Designing a minibinder against a Leptotrichia flavodoxin family protein

A surface made largely of glycines and small polar residues gives a binder few side chains to grip, and it exposes backbone groups that are costly to bury without a hydrogen bond partner. This site on a flavodoxin family protein from unclassified Leptotrichia posed that problem, with a glycine-rich loop accompanied by aromatic and charged residues.

Target sequence: MADLIAFYSRRGQNYFDGEIKEVKKGNTEIVAEKLQEMTGAEVFQIKQLVEYSDNYKICAEEAERDFNNNARPELDEYLQEPEKYDTIYLAYPNYCNTMPMVVFTFLEEYGFEGKTIKPICTNGGSGLGTSVRDIKKLCPNSTVTKGLSIDSSEIEKAEDLLKEWLEK

Starting minibinder, 66 residues: MEIKEFDVEGFFIEQYTFPDEDPDLVKVHYRVTDPSGEVFDYNVIAPREQAGPKLALSFYRGDDFN

Here is the predicted structure of the unmutated complex.
Amino acid sequence: MADLIAFYSRRGQNYFDGEIKEVKKGNTEIVAEKLQEMTGAEVFQIKQLVEYSDNYKICAEEAERDFNNNARPELDEYLQEPEKYDTIYLAYPNYCNTMPMVVFTFLEEYGFEGKTIKPICTNGGSGLGTSVRDIKKLCPNSTVTKGLSIDSSEIEKAEDLLKEWLEK
Amino acid sequence: MEIKEFDVEGFFIEQYTFPDEDPDLVKVHYRVTDPSGEVFDYNVIAPREQAGPKLALSFYRGDDFN
């Protein structure tokens, strides 16, 4: 019986080709790594085929456009053997008062019928928004738990927050 | 309709809470007066326990995408 951590986080690549570009690890990835260390769950990164801009303002505009158009950005990679997991920890940043639209694509692709989905939303103070409601709508045959909100100011204590949340 | 007011970090925040069709959520209108006296209005749907001045300021500051 295996558990899955499925997470979305905004990042690019570092490379050295006469130029250095650094992409900092996002808060959602930090949370996913801590959760993996605590649970031993398998990890899958939700990536969209066409990534948003590295520029924060442009990224926000692109994400908002997708949200307003109710878009389903195509996945870059697909989860192998989705049926083997009983619990899916779904970790995502709050985009447009919900989830990134590619997370909607991910949930629709697999549905997770008969599975438990445990939402974890990283945010800058916006909380869960409507994300848990949206997950329930996308996965009507899953058990979706109340979810955990982790504010950016709480990232340093994320391990403690996750520990308490997991004991519930 | 429930009304709450907050005076936080030089901001004056008015919170107007309304029922949502989903019993786990509320509709909230925020009127945020910043330290310069400029007024901004936001409409949001959120879990009741997430409502508060932190939520209002997150929209004012634009602190999403973490």
């Amino acid at each position: 019986m295996a558990d899955l951590i499925a997470f979305y986080s905004r990042r690019g690549q570092n490379y050295f080709d006469g130029e250095i570009k650094e992409v900092k690890k996002g808060n959602t990835e930090i949370v996913a790594e801590k959760l993996q260390e605590m649970t031993g769950a398998e990890v899958f990164q939700i990536k969209q085929l066409v990534e948003y801009s590295d520029n924060y303002k442009i990224c926000a505009e692109e994400a908002e456009r997708d949200f307003n158009n109710n878009a389903r950005p195509e996945l870059d990679e697909y989860l192998q053997e989705p049926e083997k997991y009983d619990t899916i920890y779904l970790a995502y940043p709050n985009y447009c008062n919900t989830m990134p639209m590619v997370v909607f694509t991910f949930l629709e692709e697999y549905g997770f019928e008969g599975k438990t989905i445990k939402p974890i939303c990283t945010n800058g103070g916006s909380g869960l928004g409507t994300s848990v409601r949206d997950i329930k709508k996308l996965c009507p045959n899953s058990t979706v738990t109340k979810g955990l909100s982790i504010d950016s100011s709480e990232i340093e204590k994320a391990e403690d927050l996750l520990k308490e949340w997991l004991e519930k | 309709m429930e009304i709450k007011e907050f005076d936080v970090e030089g901001f004056f925040i008015e919170q107007y809470t309304f029922p949502d069709e989903d019993p786990d959520l509320v509709k909230v209108h925020y009127r945020v007066t910043d330290p310069s006296g400029e007024v901004f209005d936001y409409n949001v749907i959120a879990p009741r326990e997430q409502a508060g001045p932190k939520l209002a300021l997150s929209f004012y500051r634009g602190d999403d995408f973490n």

At the outset, binder P47, Q50, K54, L55, S58 and D63 lay along the target loop from G124 to G129. Binder I45 made a backbone hydrogen bond to target N97, binder F65 rested among target Y56, A60, A63 and Y95, and binder D24 and L25 met target K136 and R133, respectively.

All structures and outcomes here were predicted computationally, and none was tested in the laboratory. Each candidate carried one replacement in the binder and was compared with the template, the best design up to that point.

1. V44Q, in strand 4, left predicted affinity essentially unchanged. Valine had only grazed target N97, whereas glutamine lay against it and formed a hydrogen bond. The salt bridge from binder D24 to target K136 disappeared, however, which may have offset the gain. The starting design remained the template.

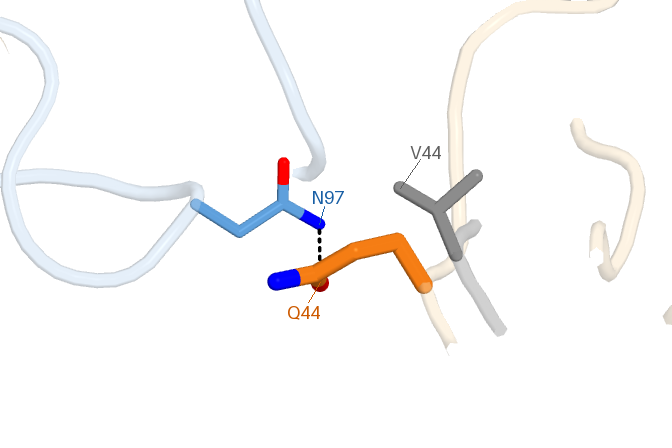
V44Q beside target N97, with the old side chain gray, the new one orange and the target blue. In every panel, a dashed line is a polar contact in that particular model; the discussion ignores those that don't recur across predictions.

2. A46P, also in strand 4, weakened predicted binding. Alanine had made marginal contact with target G129, and the proline candidate could not be placed reliably on the target. Proline lacks an amide hydrogen and restricts the backbone, so it may have distorted the strand.

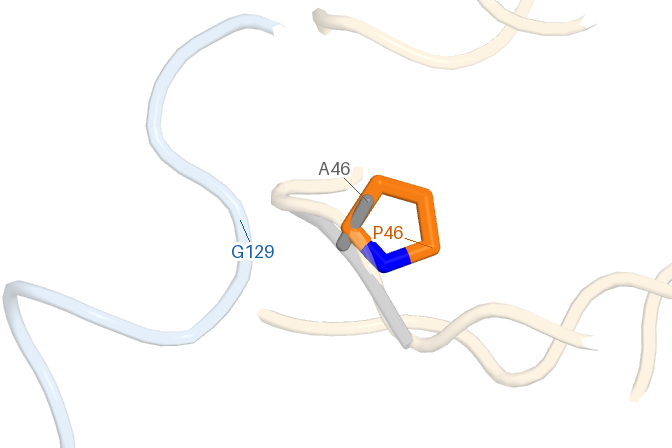
A46P shown with target G129.

3. With I45V, predicted binding stayed about the same, and isoleucine was retained. Both residues made the backbone hydrogen bond from strand 4 to target N97 and rested on target T130, although binder S58 lost contact with target S126. Either β-branched side chain apparently served here.

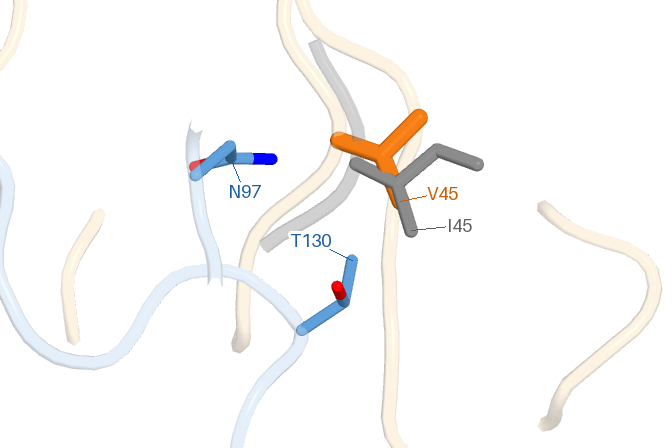
I45V with target N97 and T130.

4. D24I, in a binder loop, decreased predicted affinity. Aspartate had formed a salt bridge with target K136, while the isoleucine candidate had no dependable bound arrangement. Losing the charge pair, or putting a hydrophobic group in a polar loop, could have been responsible.

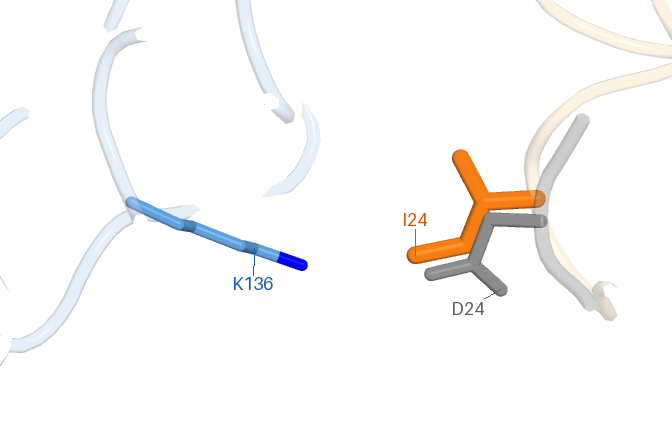
D24I near target K136, with the candidate laid onto the template's pose.

5. S58A, in helix 1, increased predicted affinity, and this candidate became the template. Serine had touched target G125 and S126, and alanine kept only the G125 contact, so the contacts did not explain the gain. Alanine favors helices and has no hydroxyl to desolvate, either of which may have helped.

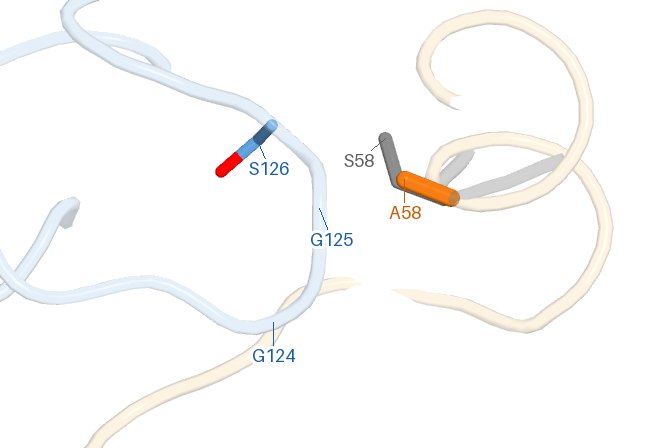
S58A beside target G124, G125 and S126.

6. I45R made predicted binding weaker. Isoleucine had held strand 4 against target N97 and T130, but with arginine the binder's placement was uncertain. Since valine had been tolerated, the likely trouble was a long, positive side chain in a spot suited to a compact one, close to target R133.

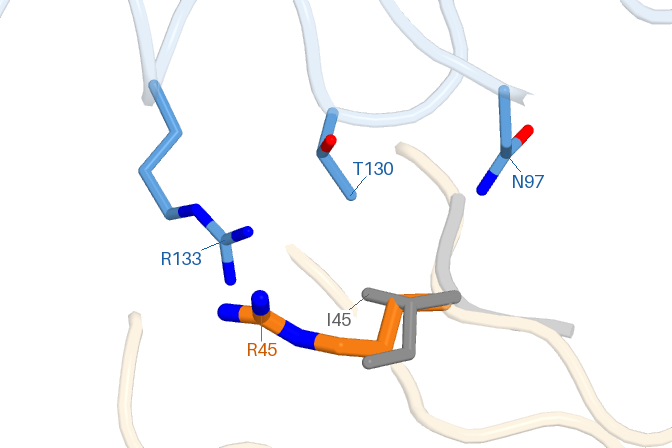
I45R with target N97, T130 and R133, the candidate superimposed on the template's pose.

7. Q50E, in the loop before helix 1, strengthened predicted binding and was carried forward with S58A. Like glutamine, glutamate lay against target G127 and L128 and hydrogen bonded to the L128 backbone. Binder K54 meanwhile eased away from target D151. A carboxylate can be a better partner for a backbone NH than a neutral amide, which offered a plausible explanation.

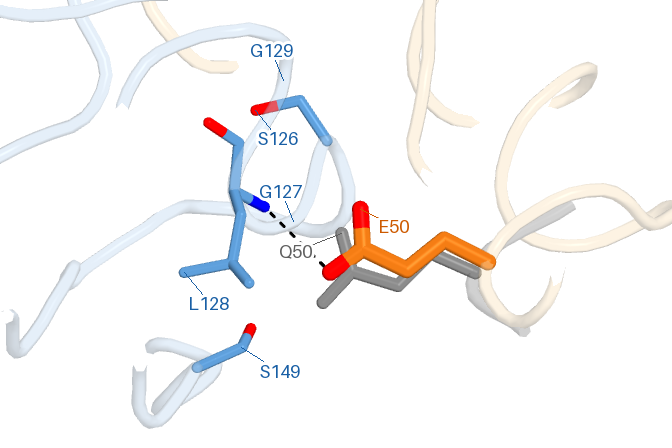
Q50E with target S126 through G129 and S149.

8. E50L decreased predicted affinity sharply. No trustworthy complex emerged, so the new contacts were unknown. A leucine side chain cannot reproduce glutamate's hydrogen bond to the backbone of target L128, and it probably left that polar group without a partner.

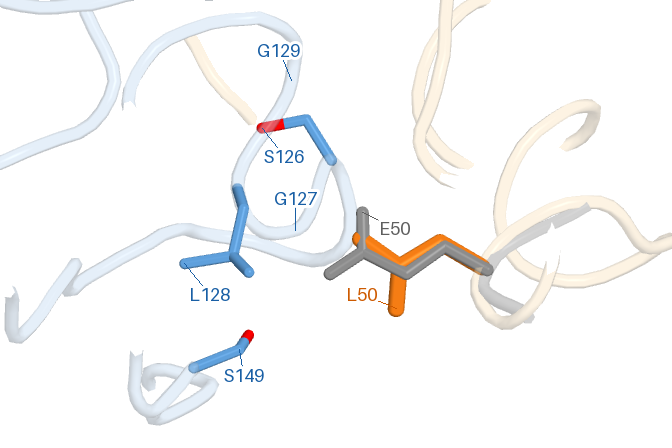
E50L laid onto the template's pose, near target S126 through G129 and S149.

9. L25W, in strand 3, gave much weaker predicted binding. Leucine had rested on target R133, and tryptophan reached V132 as well. Binder D20 gained a salt bridge to target R133, and binder F65 a backbone hydrogen bond to target N94. However, binder D22 left R133 and binder D24 lost its salt bridge to target K136. The bulky ring may have disrupted more than the new contacts repaid.

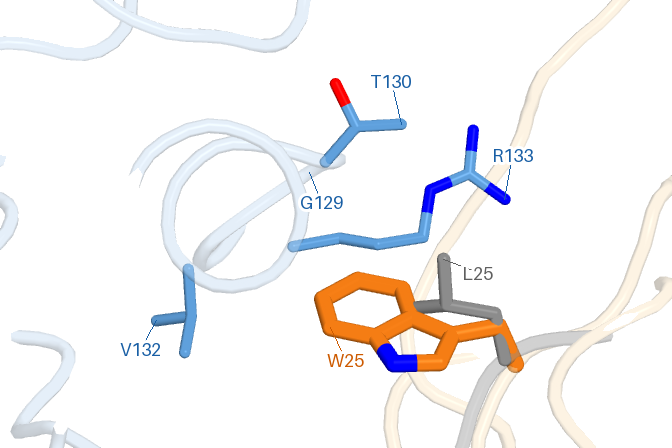
L25W with target G129, T130, V132 and R133.

10. F59W, in helix 1, produced a large increase in predicted affinity. Phenylalanine had scarcely reached target N97, whereas tryptophan settled against it. The larger indole probably filled a gap and offered the asparagine amide a broad, polarizable face. The template now carried S58A, Q50E and F59W.

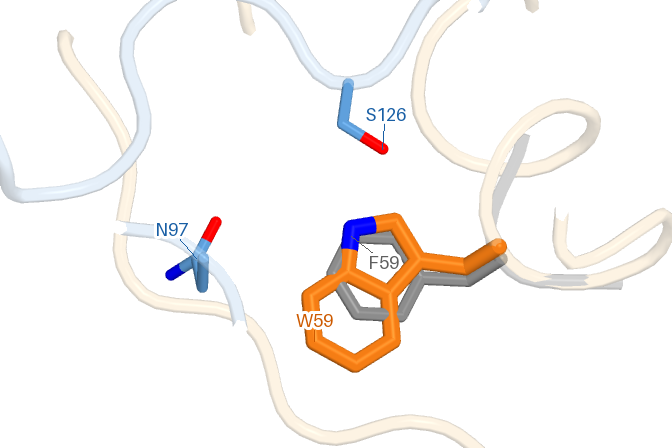
F59W beside target N97 and S126.

11. After E50R, predicted binding was far weaker. Arginine hydrogen bonded to the backbone of target G125 instead of L128, and the binder shifted. New contacts formed with target N97 and G125, but binder D22 and L25 left target R133, and binder P47 left target L128. The longer, oppositely charged residue seemed unable to preserve the fit along the loop.

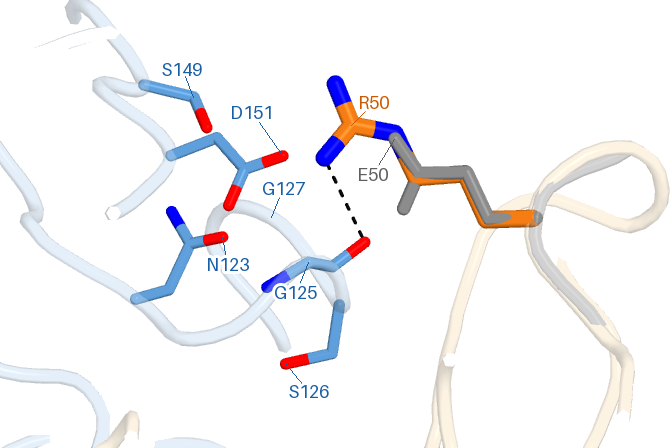
E50R near target G125, S126, G127 and D151, with the template laid onto the new pose.

12. L55H, in helix 1, lowered predicted affinity. Histidine kept leucine's contact with target S126 and added a hydrogen bond to its backbone, while binder E50 gained one to target G129. Yet binder W59 came away from target N97, and binder F65 from target C59. The added bonds apparently did not make up for the lost packing.

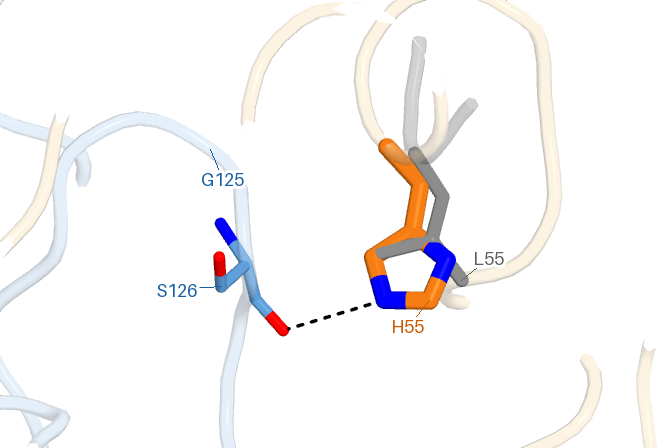
L55H with target G125 and S126.

13. L55A weakened predicted binding greatly. Where leucine had sat against target S126, alanine only brushed G125 and S126. Binder E50 and K54 picked up contacts, while binder D22 lost target R133. Together with the histidine result, this suggested that the position needed both bulk and nonpolar character.

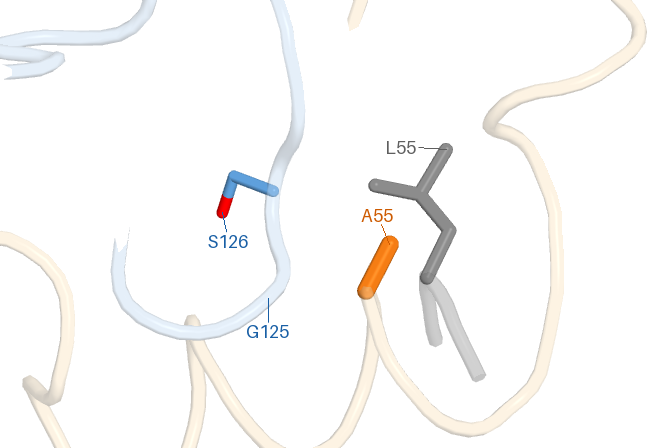
L55A with target G125 and S126.

14. K54P, in helix 1, caused a steep decrease in predicted affinity. Lysine had been only lightly in touch with target G125 and D151, and proline still skimmed G125, though binder F65 lost target C59. These small changes hardly accounted for the outcome, and proline may instead have strained the helix.

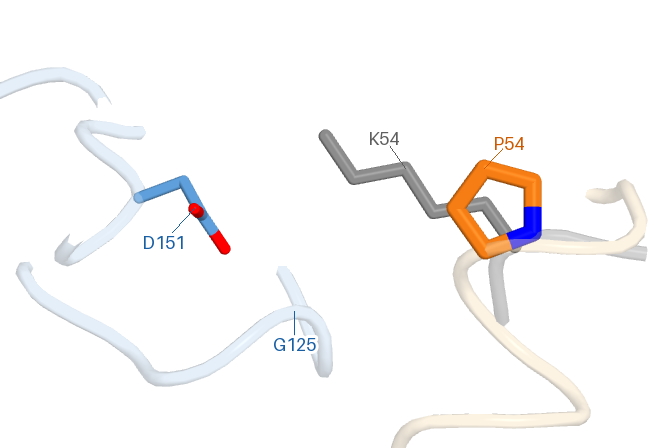
K54P near target G125 and D151.

15. E50Q, which restored the starting residue, made predicted binding much weaker. The contacts with target G127 and L128 persisted, including the hydrogen bond. Binder K54 regained target D151, and binder F65 lost target C59. The direction agreed with candidate 7, with a larger effect in this template, suggesting that the negative charge itself mattered.

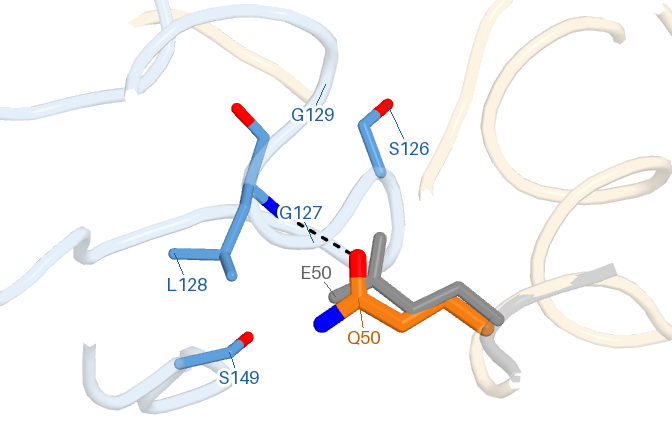
E50Q with target S126 through G129 and S149.

16. W59L decreased predicted affinity. Tryptophan had leaned on target N97, but leucine found no lasting contact with the target. Again binder K54 gained target D151 while binder F65 lost target C59. Like phenylalanine, leucine was probably too small to span the distance to N97.

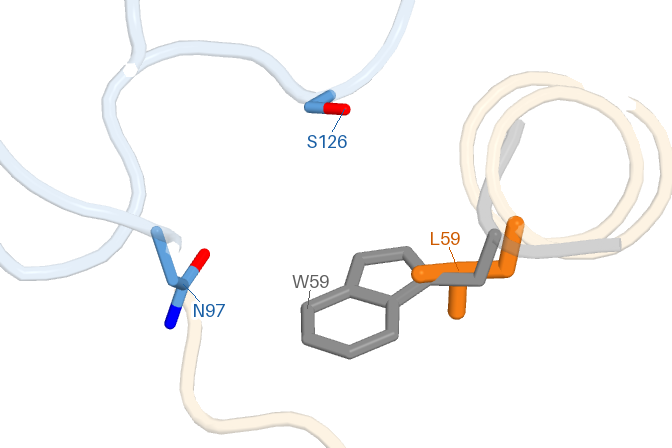
W59L beside target N97 and S126.

17. D24A led to weaker predicted binding. In this template the loop aspartate only just reached target K136. Alanine made no consistent contact, and binder D22 slipped off target R133. As isoleucine had also fared poorly, aspartate may have contributed through loop shape or longer-range attraction, even without a firm salt bridge.

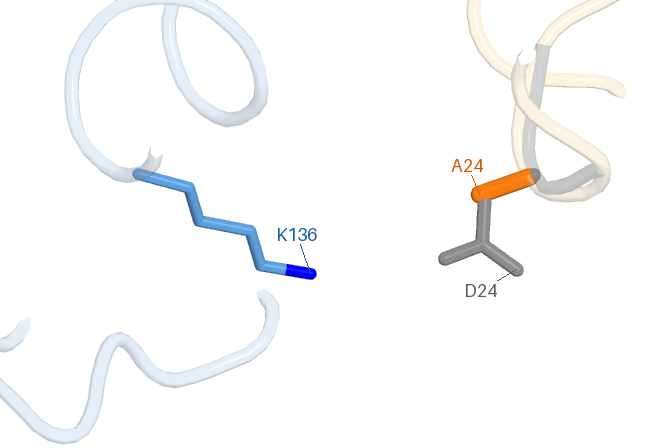
D24A near target K136.

18. N66Q, at the binder's C terminus, reduced predicted affinity and was not kept. Asparagine had no stable target contact in this template, whereas glutamine hydrogen bonded to target N27, and binder A58 gained contact with target S126. The contacts did not explain the decrease.

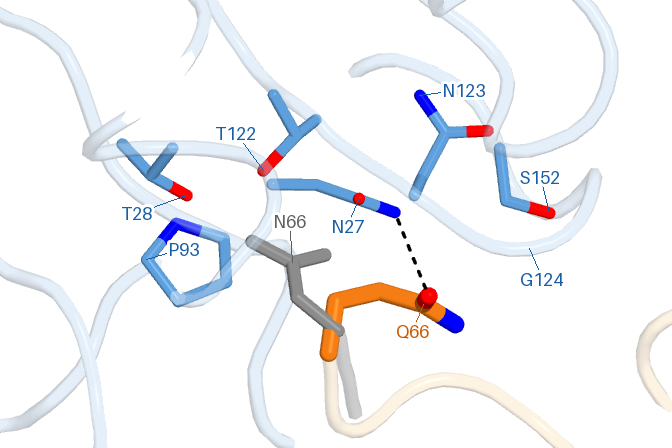
N66Q among target residues including N27, T28, P93 and T122.

The best design was candidate 10, which combined S58A, Q50E and F59W. Its predicted binding was far stronger than that of the starting design, and its interface was modelled with confidence.

Final sequence: MEIKEFDVEGFFIEQYTFPDEDPDLVKVHYRVTDPSGEVFDYNVIAPREEAGPKLALAWYRGDDFN

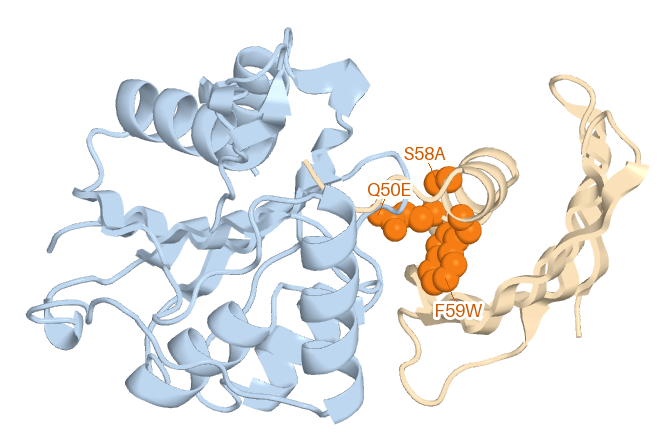
The final complex, with the target pale blue, the binder pale orange and the side chains that differ from the start as orange spheres.

The predictions favored a binder that followed the target's glycine-rich loop closely, with glutamate at binder position 50 for the backbone of target L128, leucine at 55 over target S126, and a small alanine at 58 against target G125. They also favored a large aromatic tryptophan at 59 to reach target N97, and isoleucine or valine at 45 against target T130. Near target R133 and K136, the preferred binder residues were an acidic D24 and a moderately sized L25. Binder D22, P47, D63 and F65 also carried the interface, with F65 covering the patch around target Y56 and Y95, but alternatives there went untested.

The predictions argued against proline at binder positions 46 and 54, arginine at 45 and 50, removal of the negative charge at 24 or 50, smaller side chains at 55 and 59, and tryptophan at 25. They gave no reward for the extra hydrogen bonds made by glutamine at 44 or 66 or by histidine at 55, so a new polar contact alone was a poor reason to keep a replacement.